# Reviewing a minibinder for hydroxymethylpyrimidine kinase

The target is bacterial hydroxymethylpyrimidine kinase.

Target sequence: MDVHPSAGKKGNRMQGRVLIIAGSDSGGGAGIQADLKTVTALGGHAATALAALTAQNTLGVQGVLPVPLDFIRLQMRMVLEDIGADALKTGMLATREVIETVADEITTSAPGVPLVVDPVMVAKGGYRLLEDAATEALIERLAPLATVLTPNVPEAEVLVGHAPARPRGPRRRRPRLTRPGAPRRC

Starting binder sequence: SDTVEASAGSGPRTFIIRGPVSIRSMLLLLALVSAIQKDDPELIEELIRQVEEIDPDVEIELRRRR

Predicted starting complex, target first:
């Protein structure tokens, strides 16, 4: 359908356009920087929407500067309305409001585009980045949009609560992947 | 395209990938970046297996940075 088809989804001969929505790592080893380097090395085109800037090196994070919600949305629209995306990846988003904003914009401007959600909850050094309200938004708004979800074991425990017998991991989909975030084949 | 080397952060591991990579495999390789940064060996192996199922001509090799 052609809602805002200016997202450039037609044609699709431009394989490998990826929009990455996450925090910046000034040390270059994680966050937007890692994903951008990977997409580029694979021959794709990486675009970004920064949700926060971190002052970070290999030893830890010394500061976080959030990006205003309307500016996160504007970055996403600038990419999606012109360049487009064949895939999306989210990383560290930090707050409920950012998560909700990003999820809403994906739904509006990139419906049906495959999405990797990396539910980043803890910074290097062990500090928790994601409060309970943000965890709820991740589970309720962003994770349902994911094609692939990549929690580590502690993050998976947070996502299912403290009782793994609780609902919803996508557990039954023949999880060739180990834990939640099992894609079925793709 | 020809030989592609993807680097996953400044951690102890990178991966080298060779061969034609489809967009679906790229999605899994982006997930692989996250799995490497989290040092989750079971997820790493599963993601590699899934990429190889999708693109059987692709080779993936994990490397240590030392």
């Amino acid at each position: 359908m052609d809602v805002h088809p200016s997202a450039g989804k037609k044609g699709n001969r431009m394989q490998g356009r990826v929009l990455i929505i996450a925090g910046s790592d000034s040390g270059g080893g994680a966050g937007i920087q890692a994903d951008l380097k990977t997409v580029t090395a694979l021959g794709g085109h990486a675009a970004t929407a920064l949700a926060a800037l971190t002052a970070q090196n290999t030893l830890g994070v010394q500061g976080v500067l959030p990006v205003p919600l309307d500016f996160i949305r504007l970055q996403m629209r600038m990419v999606l309305e012109d360049i487009g995306a064949d895939a999306l990846k989210t990383g560290m988003l930090a707050t409920r409001e950012v998560i909700e904003t990003v999820a809403d914009e994906i739904t509006t401007s990139a419906p049906g585009v495959p999405l990797v959600v990396d539910p980043v909850m803890v910074a290097k050094g062990g500090y928790r980045l994601l409060e309970d309200a943000a965890t709820e938004a991740l589970i309720e708004r962003l994770a349902p949009l994911a094609t692939v979800l990549t929690p580590n074991v502690p993050e998976a425990e947070v996502l299912v609560g403290h009782a793994p017998a609780r609902p919803r991991g996508p557990r039954r989909r023949r999880p060739r992947l180990t834990r939640p975030g099992a894609p079925r084949r793709c | 395209s020809d030989t592609v080397e993807a680097s996953a952060g400044s951690g102890p591991r990178t991966f080298i990938i060779r061969g034609p990579v489809s967009i679906r495999s790229m999605l899994l390789l982006l997930a692989l970046v996250s799995a490497i940064q989290k040092d989750d060996p079971e997820l790493i192996e599963e993601l590699i297996r899934q990429v190889e199922e999708i693109d059987p001509d692709v080779e993936i090799e994990l490397r240590r940075r030392r």

All structures and binding effects described here are computed predictions rather than experimental measurements.

## Candidate 1: D40L

The binder's loop residue D40 only grazes target P151 and N152. Leucine here is predicted to strengthen binding. It rests against N152, and the binder settles into a new position. Removing a negative charge near the target's acidic D118 and E155 may help. This becomes the parent sequence.

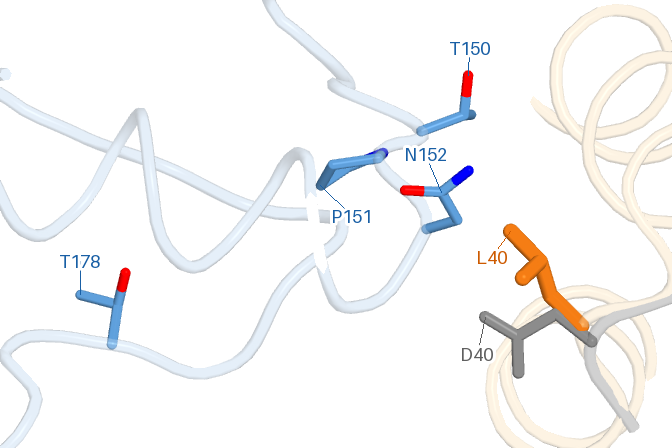
D40L beside target P151 and N152, with the old side chain gray, the new one orange and target residues blue. The close-ups each come from a single predicted structure, whose polar contacts are dashed; the text counts only contacts that most of the models share.

## Candidate 2: A6I + V33D + L40N

Binder A6 has no lasting contact, helix residue V33 lies against target T38, and L40 meets target N152. The modelled interaction gets stronger, and all three mutations carry forward. I6 reaches target L42, D33 hydrogen-bonds to T38 despite the like charge of nearby target D35, and N40 hydrogen-bonds to the target's P151 backbone. Any of these could contribute.

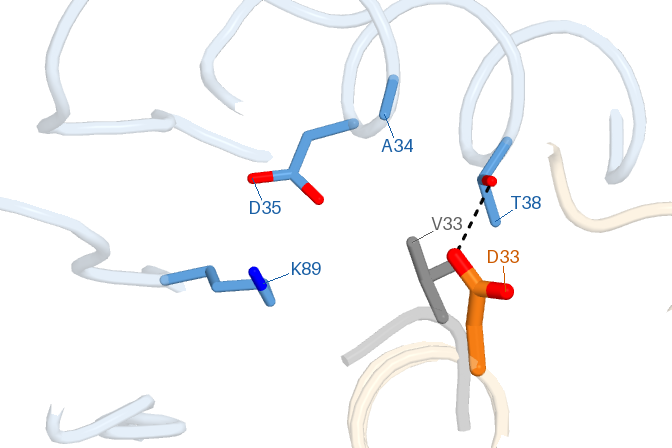
V33D with target D35 and T38.

## Candidate 3: M26F + K38I

In the binder's first helix, M26 touches target M14, V18 and L42, while K38 forms salt bridges with target D118 and E155. This pair is predicted to weaken binding greatly, and no reliable complex emerges. Lost charge pairing or a bulky ring at 26 could be responsible.

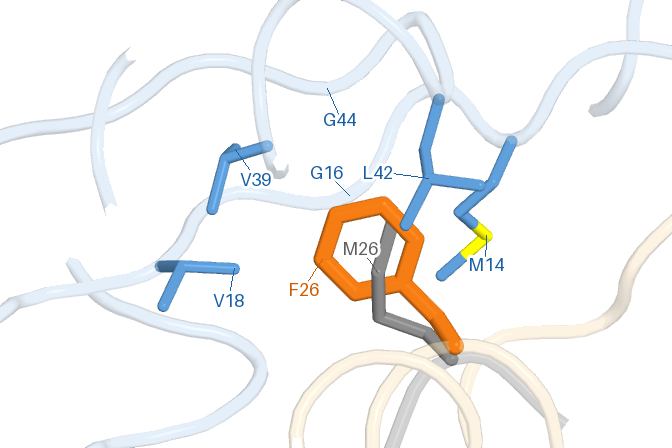
M26F among target M14, V18 and L42.

## Candidate 4: L30V + K38Y

Binder L30 sits against hydrophobic target V18 and V39, and K38 supplies the salt bridges. The modelled interaction gets much weaker, with the binder's placement uncertain. Valine has less reach and tyrosine lacks a positive charge, but their effects cannot be separated.

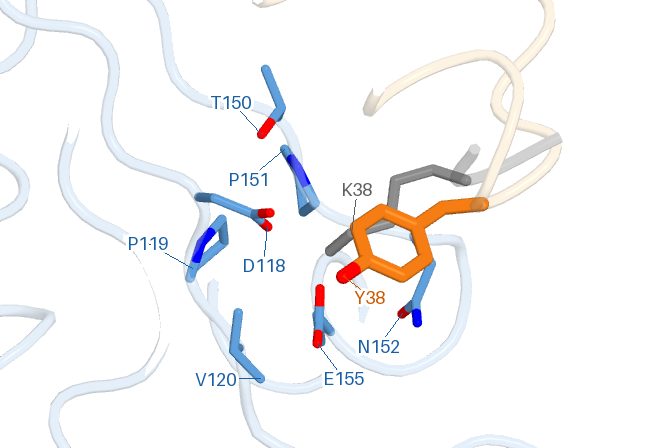
K38Y near target D118, N152 and E155.

## Candidate 5: V4Y + L43S

V4, on the binder's first strand, contacts target R13, and L43, on its second helix, covers target T150. Predicted binding weakens sharply. The binder moves, Y4 hydrogen-bonds to R13 and meets target L42, and S43 merely brushes target P151. Binder S34 also loses its hydrogen bond to T150, so disruption around that threonine is a plausible cause.

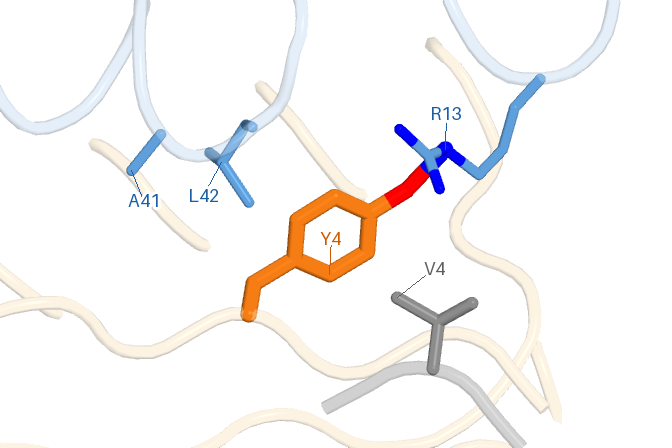
V4Y with target R13, A41 and L42, the old binder overlaid on the new pose.

## Candidate 6: F15D + A31G + R49F

Binder F15 skims target L42, A31 nestles against target V116 and V148, and R49 has no persistent contact. Together the mutations are predicted to weaken binding severely. D15 and F49 hold no contact, and G31 keeps only faint ones as the binder shifts. Glycine may loosen the helix, or aspartate may destabilize the binder's second strand.

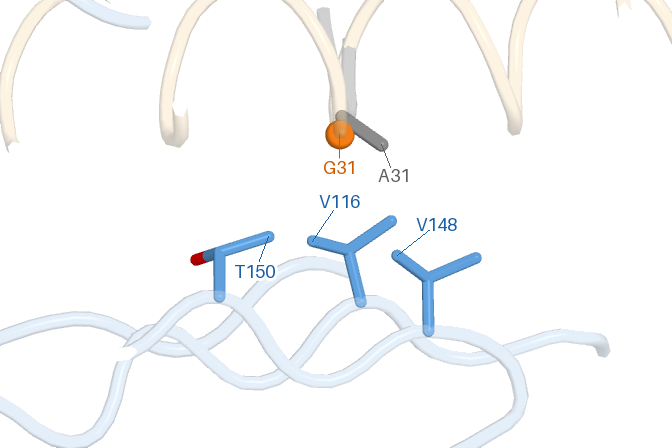
A31G facing target V116, V148 and T150.

## Candidate 7: V4Y

Binder V4, which touches target R13, now changes alone. The modelled interaction stays about the same, and the parent sequence is retained. Y4 leans on target L42 instead. This tolerance suggests that candidate 5 suffers from L43S, alone or in combination.

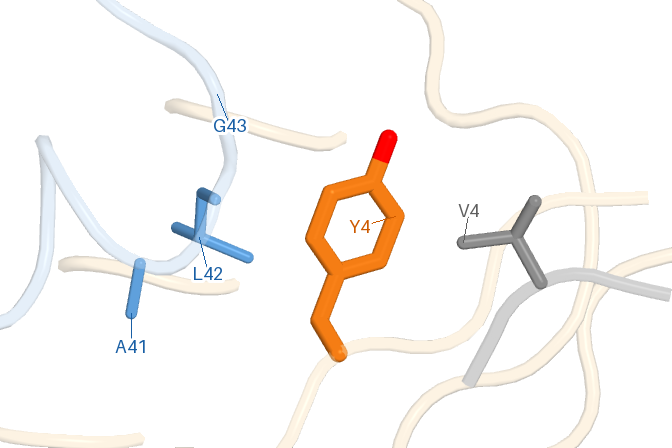
V4Y beside target A41 and L42, the old binder overlaid on the new pose.

## Candidate 8: S10A + S34G

The binder's loop residue S10 lightly touches target G29, and helix residue S34 hydrogen-bonds to target T150. The pair is predicted to weaken binding. Neither replacement keeps a stable contact. Losing the bond to T150 is a likely cost, though S10A may contribute.

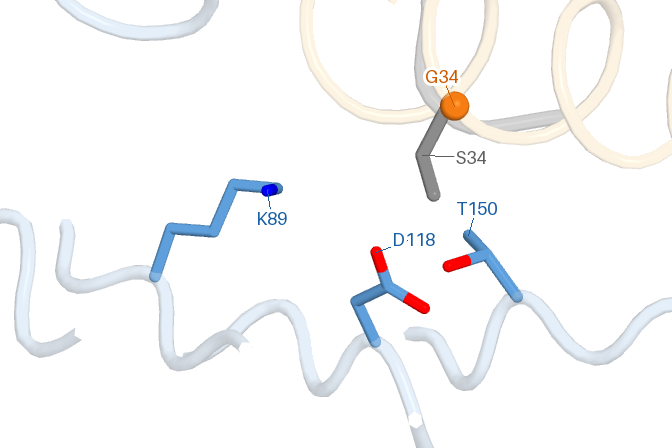
S34G near target K89, D118 and T150.

## Candidate 9: I17W + M26R + Q50N

Binder I17 grazes target L42, M26 lies against target M14, V18 and L42, and Q50 has no regular partner. Here the modelled interaction gets far weaker. The binder repositions, W17 meets L42, N50 stays unengaged, and R26 makes only glancing contacts. Arginine probably suits this hydrophobic patch poorly, although tryptophan's bulk could also matter.

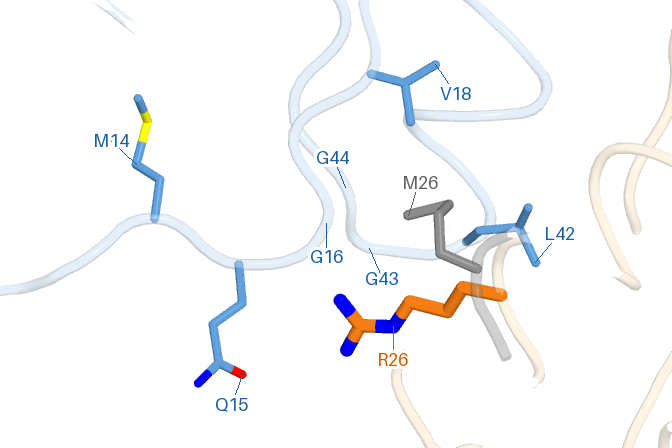
M26R among target G16, V18 and L42.

## Candidate 10: K38E

Binder K38 pairs with target D118 and E155 and rests along P151 and N152. Reversing its charge is predicted to weaken binding drastically, leaving no dependable placement. Glutamate would face two acidic side chains, presumably turning attraction into repulsion.

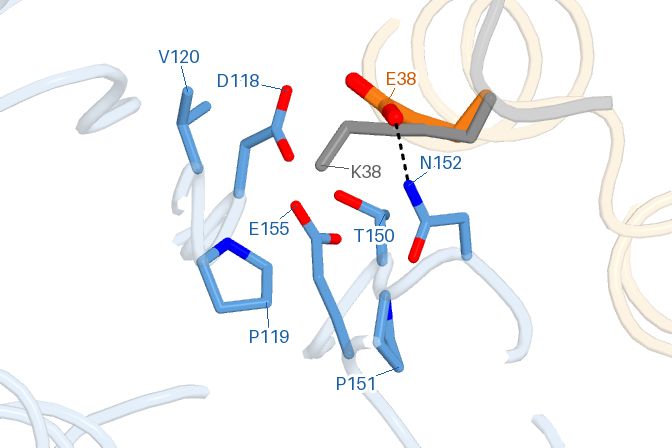
K38E with target D118, P151, N152 and E155.

## Candidate 11: L30M + Q50R

Binder L30 contacts target V18 and V39, whereas Q50 has no consistent contact. With both replaced, the modelled interaction gets stronger, giving a new parent sequence. M30 lies along target D35, T38 and V39, and R50 just reaches target V148. The binder shifts, bringing its A8 against target A34, K37 and T38. Flexible methionine may allow this closer fit, but neither mutation is tested alone.

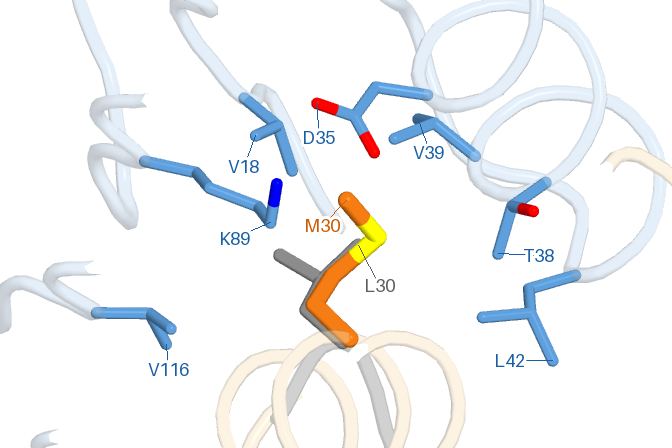
L30M among target V18, D35, T38 and V39.

## Candidate 12: S10D + M26I + S34R

Binder S10 now shares a backbone hydrogen bond with target G29, M26 touches target G16, V18 and L42, and S34 bonds to target T150. A large weakening of binding is predicted, with no trustworthy arrangement of the complex. Three contact points change together, so the cause is unresolved.

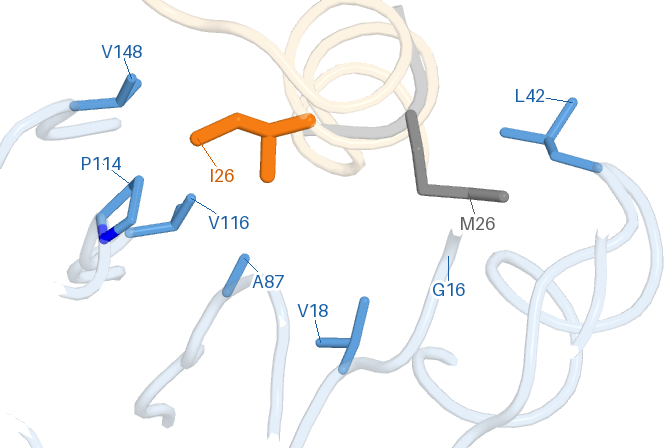
M26I near target G16, V18 and L42.

## Candidate 13: I17T + M26E

Binder I17 makes marginal contact with target L42, and M26 covers target G16, V18 and L42. The modelled interaction gets weaker. T17 loses contact, while E26 hydrogen-bonds to the G16 backbone. That bond probably cannot replace methionine's hydrophobic contacts, though I17T may share the cost.

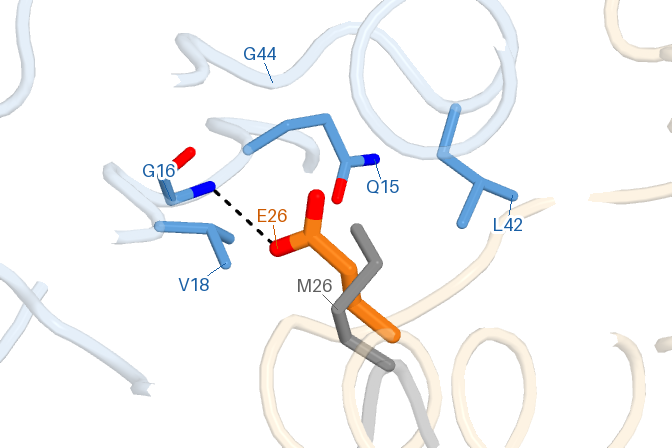
M26E with target G16, V18 and L42.

## Candidate 14: D33E + L47V

Binder D33 hydrogen-bonds to target T38, and L47, in the second helix, brushes target V148. These conservative mutations are predicted to weaken binding substantially. E33 loses the bond yet remains near acidic target D35, V47 loses contact, and binder A8 leaves the target helix. Repulsion without a compensating bond may matter, as may poorer packing around 47.

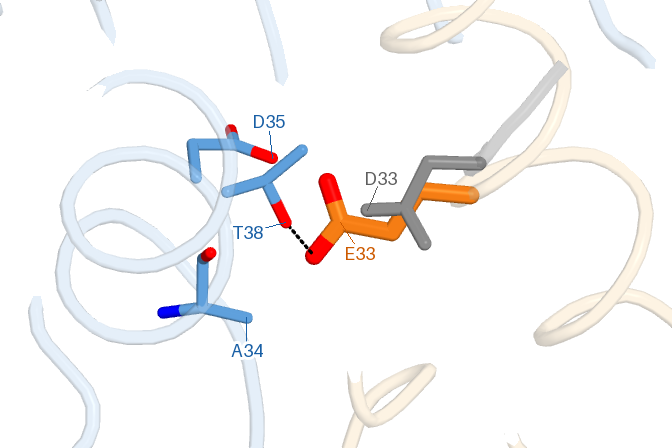
D33E beside target D35 and T38.

## Candidate 15: K38G

This mutation removes the binder side chain that bridges target D118 and E155. Predicted binding weakens. G38 retains only a slight touch on target N152. The penalty is milder than K38E's against the earlier parent sequence, consistent with losing attraction without adding repulsion.

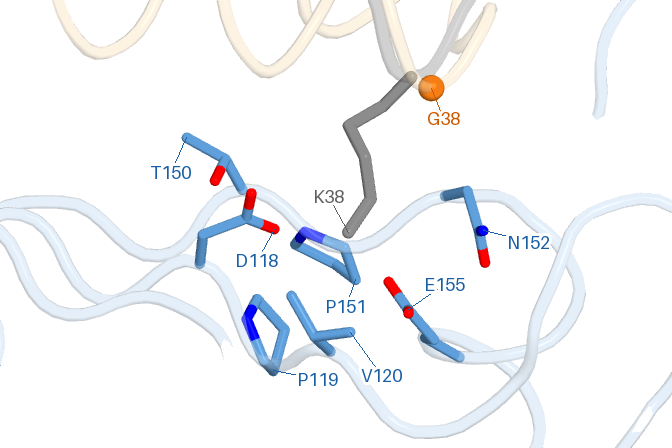
K38G facing target D118, N152 and E155.

## Candidate 16: S34R

Binder S34 touches and hydrogen-bonds to target T150. With arginine, the modelled interaction gets weaker. R34 gains a salt bridge to target D118, but loses the hydrogen bond and approaches positively charged target K89. Binder S10 also releases target G29. The site appears better suited to a small polar residue.

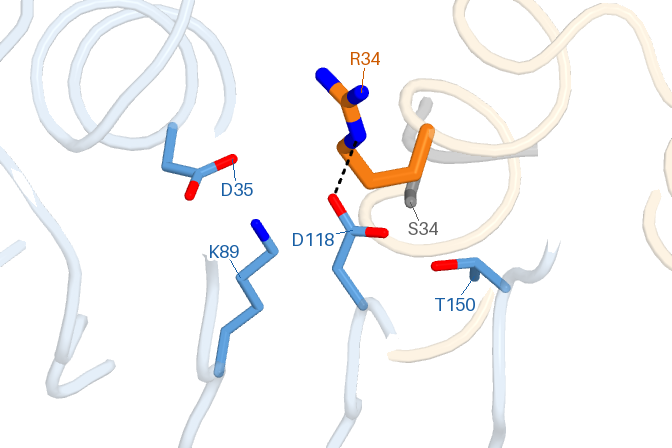
S34R among target K89, D118 and T150.

## The resulting design

Candidate 11 is the best overall, carrying A6I + L30M + V33D + D40N + Q50R relative to the start. Its modelled interaction is much stronger than the starting binder's, and its interface is predicted with confidence.

Final binder sequence: SDTVEISAGSGPRTFIIRGPVSIRSMLLLMALDSAIQKDNPELIEELIRRVEEIDPDVEIELRRRR

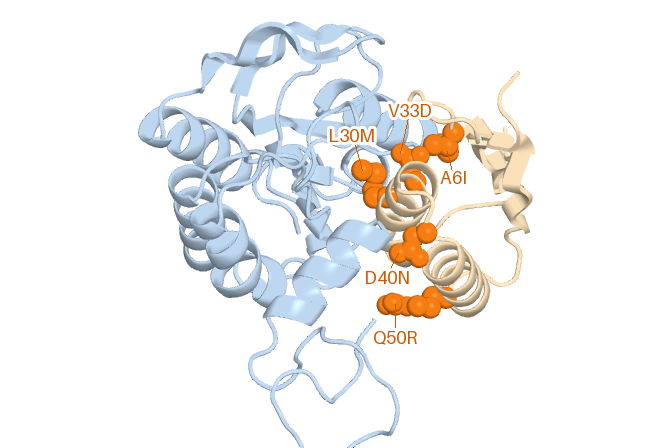
The final complex, with the target pale blue, the binder pale orange and side chains that differ from the start as orange spheres.

## What this target wants

The binder's first helix carries most of the interface. The predictions favor hydrophobic side chains there: M26 against target V18 and L42, L27 and A31 around target V116, and M30 along target T38 and V39. Outside that helix, they favor binder I6 on target L42, a small A8 against the target helix, and L43 over target T150. Position 4 accepts valine or tyrosine.

Among polar contacts, the clearest predicted preferences are lysine at binder 38, facing target D118 and E155, and serine at 34, bonding to target T150. Binder D33 and N40 add hydrogen bonds to target T38 and the P151 backbone, though neither is tested alone.

The predictions argue against removing or, especially, reversing the charge at 38, and against arginine at 34. On evidence from combined mutations only, they also discourage replacing M26, lengthening D33, shrinking L43, or putting glycine at 31 or 34.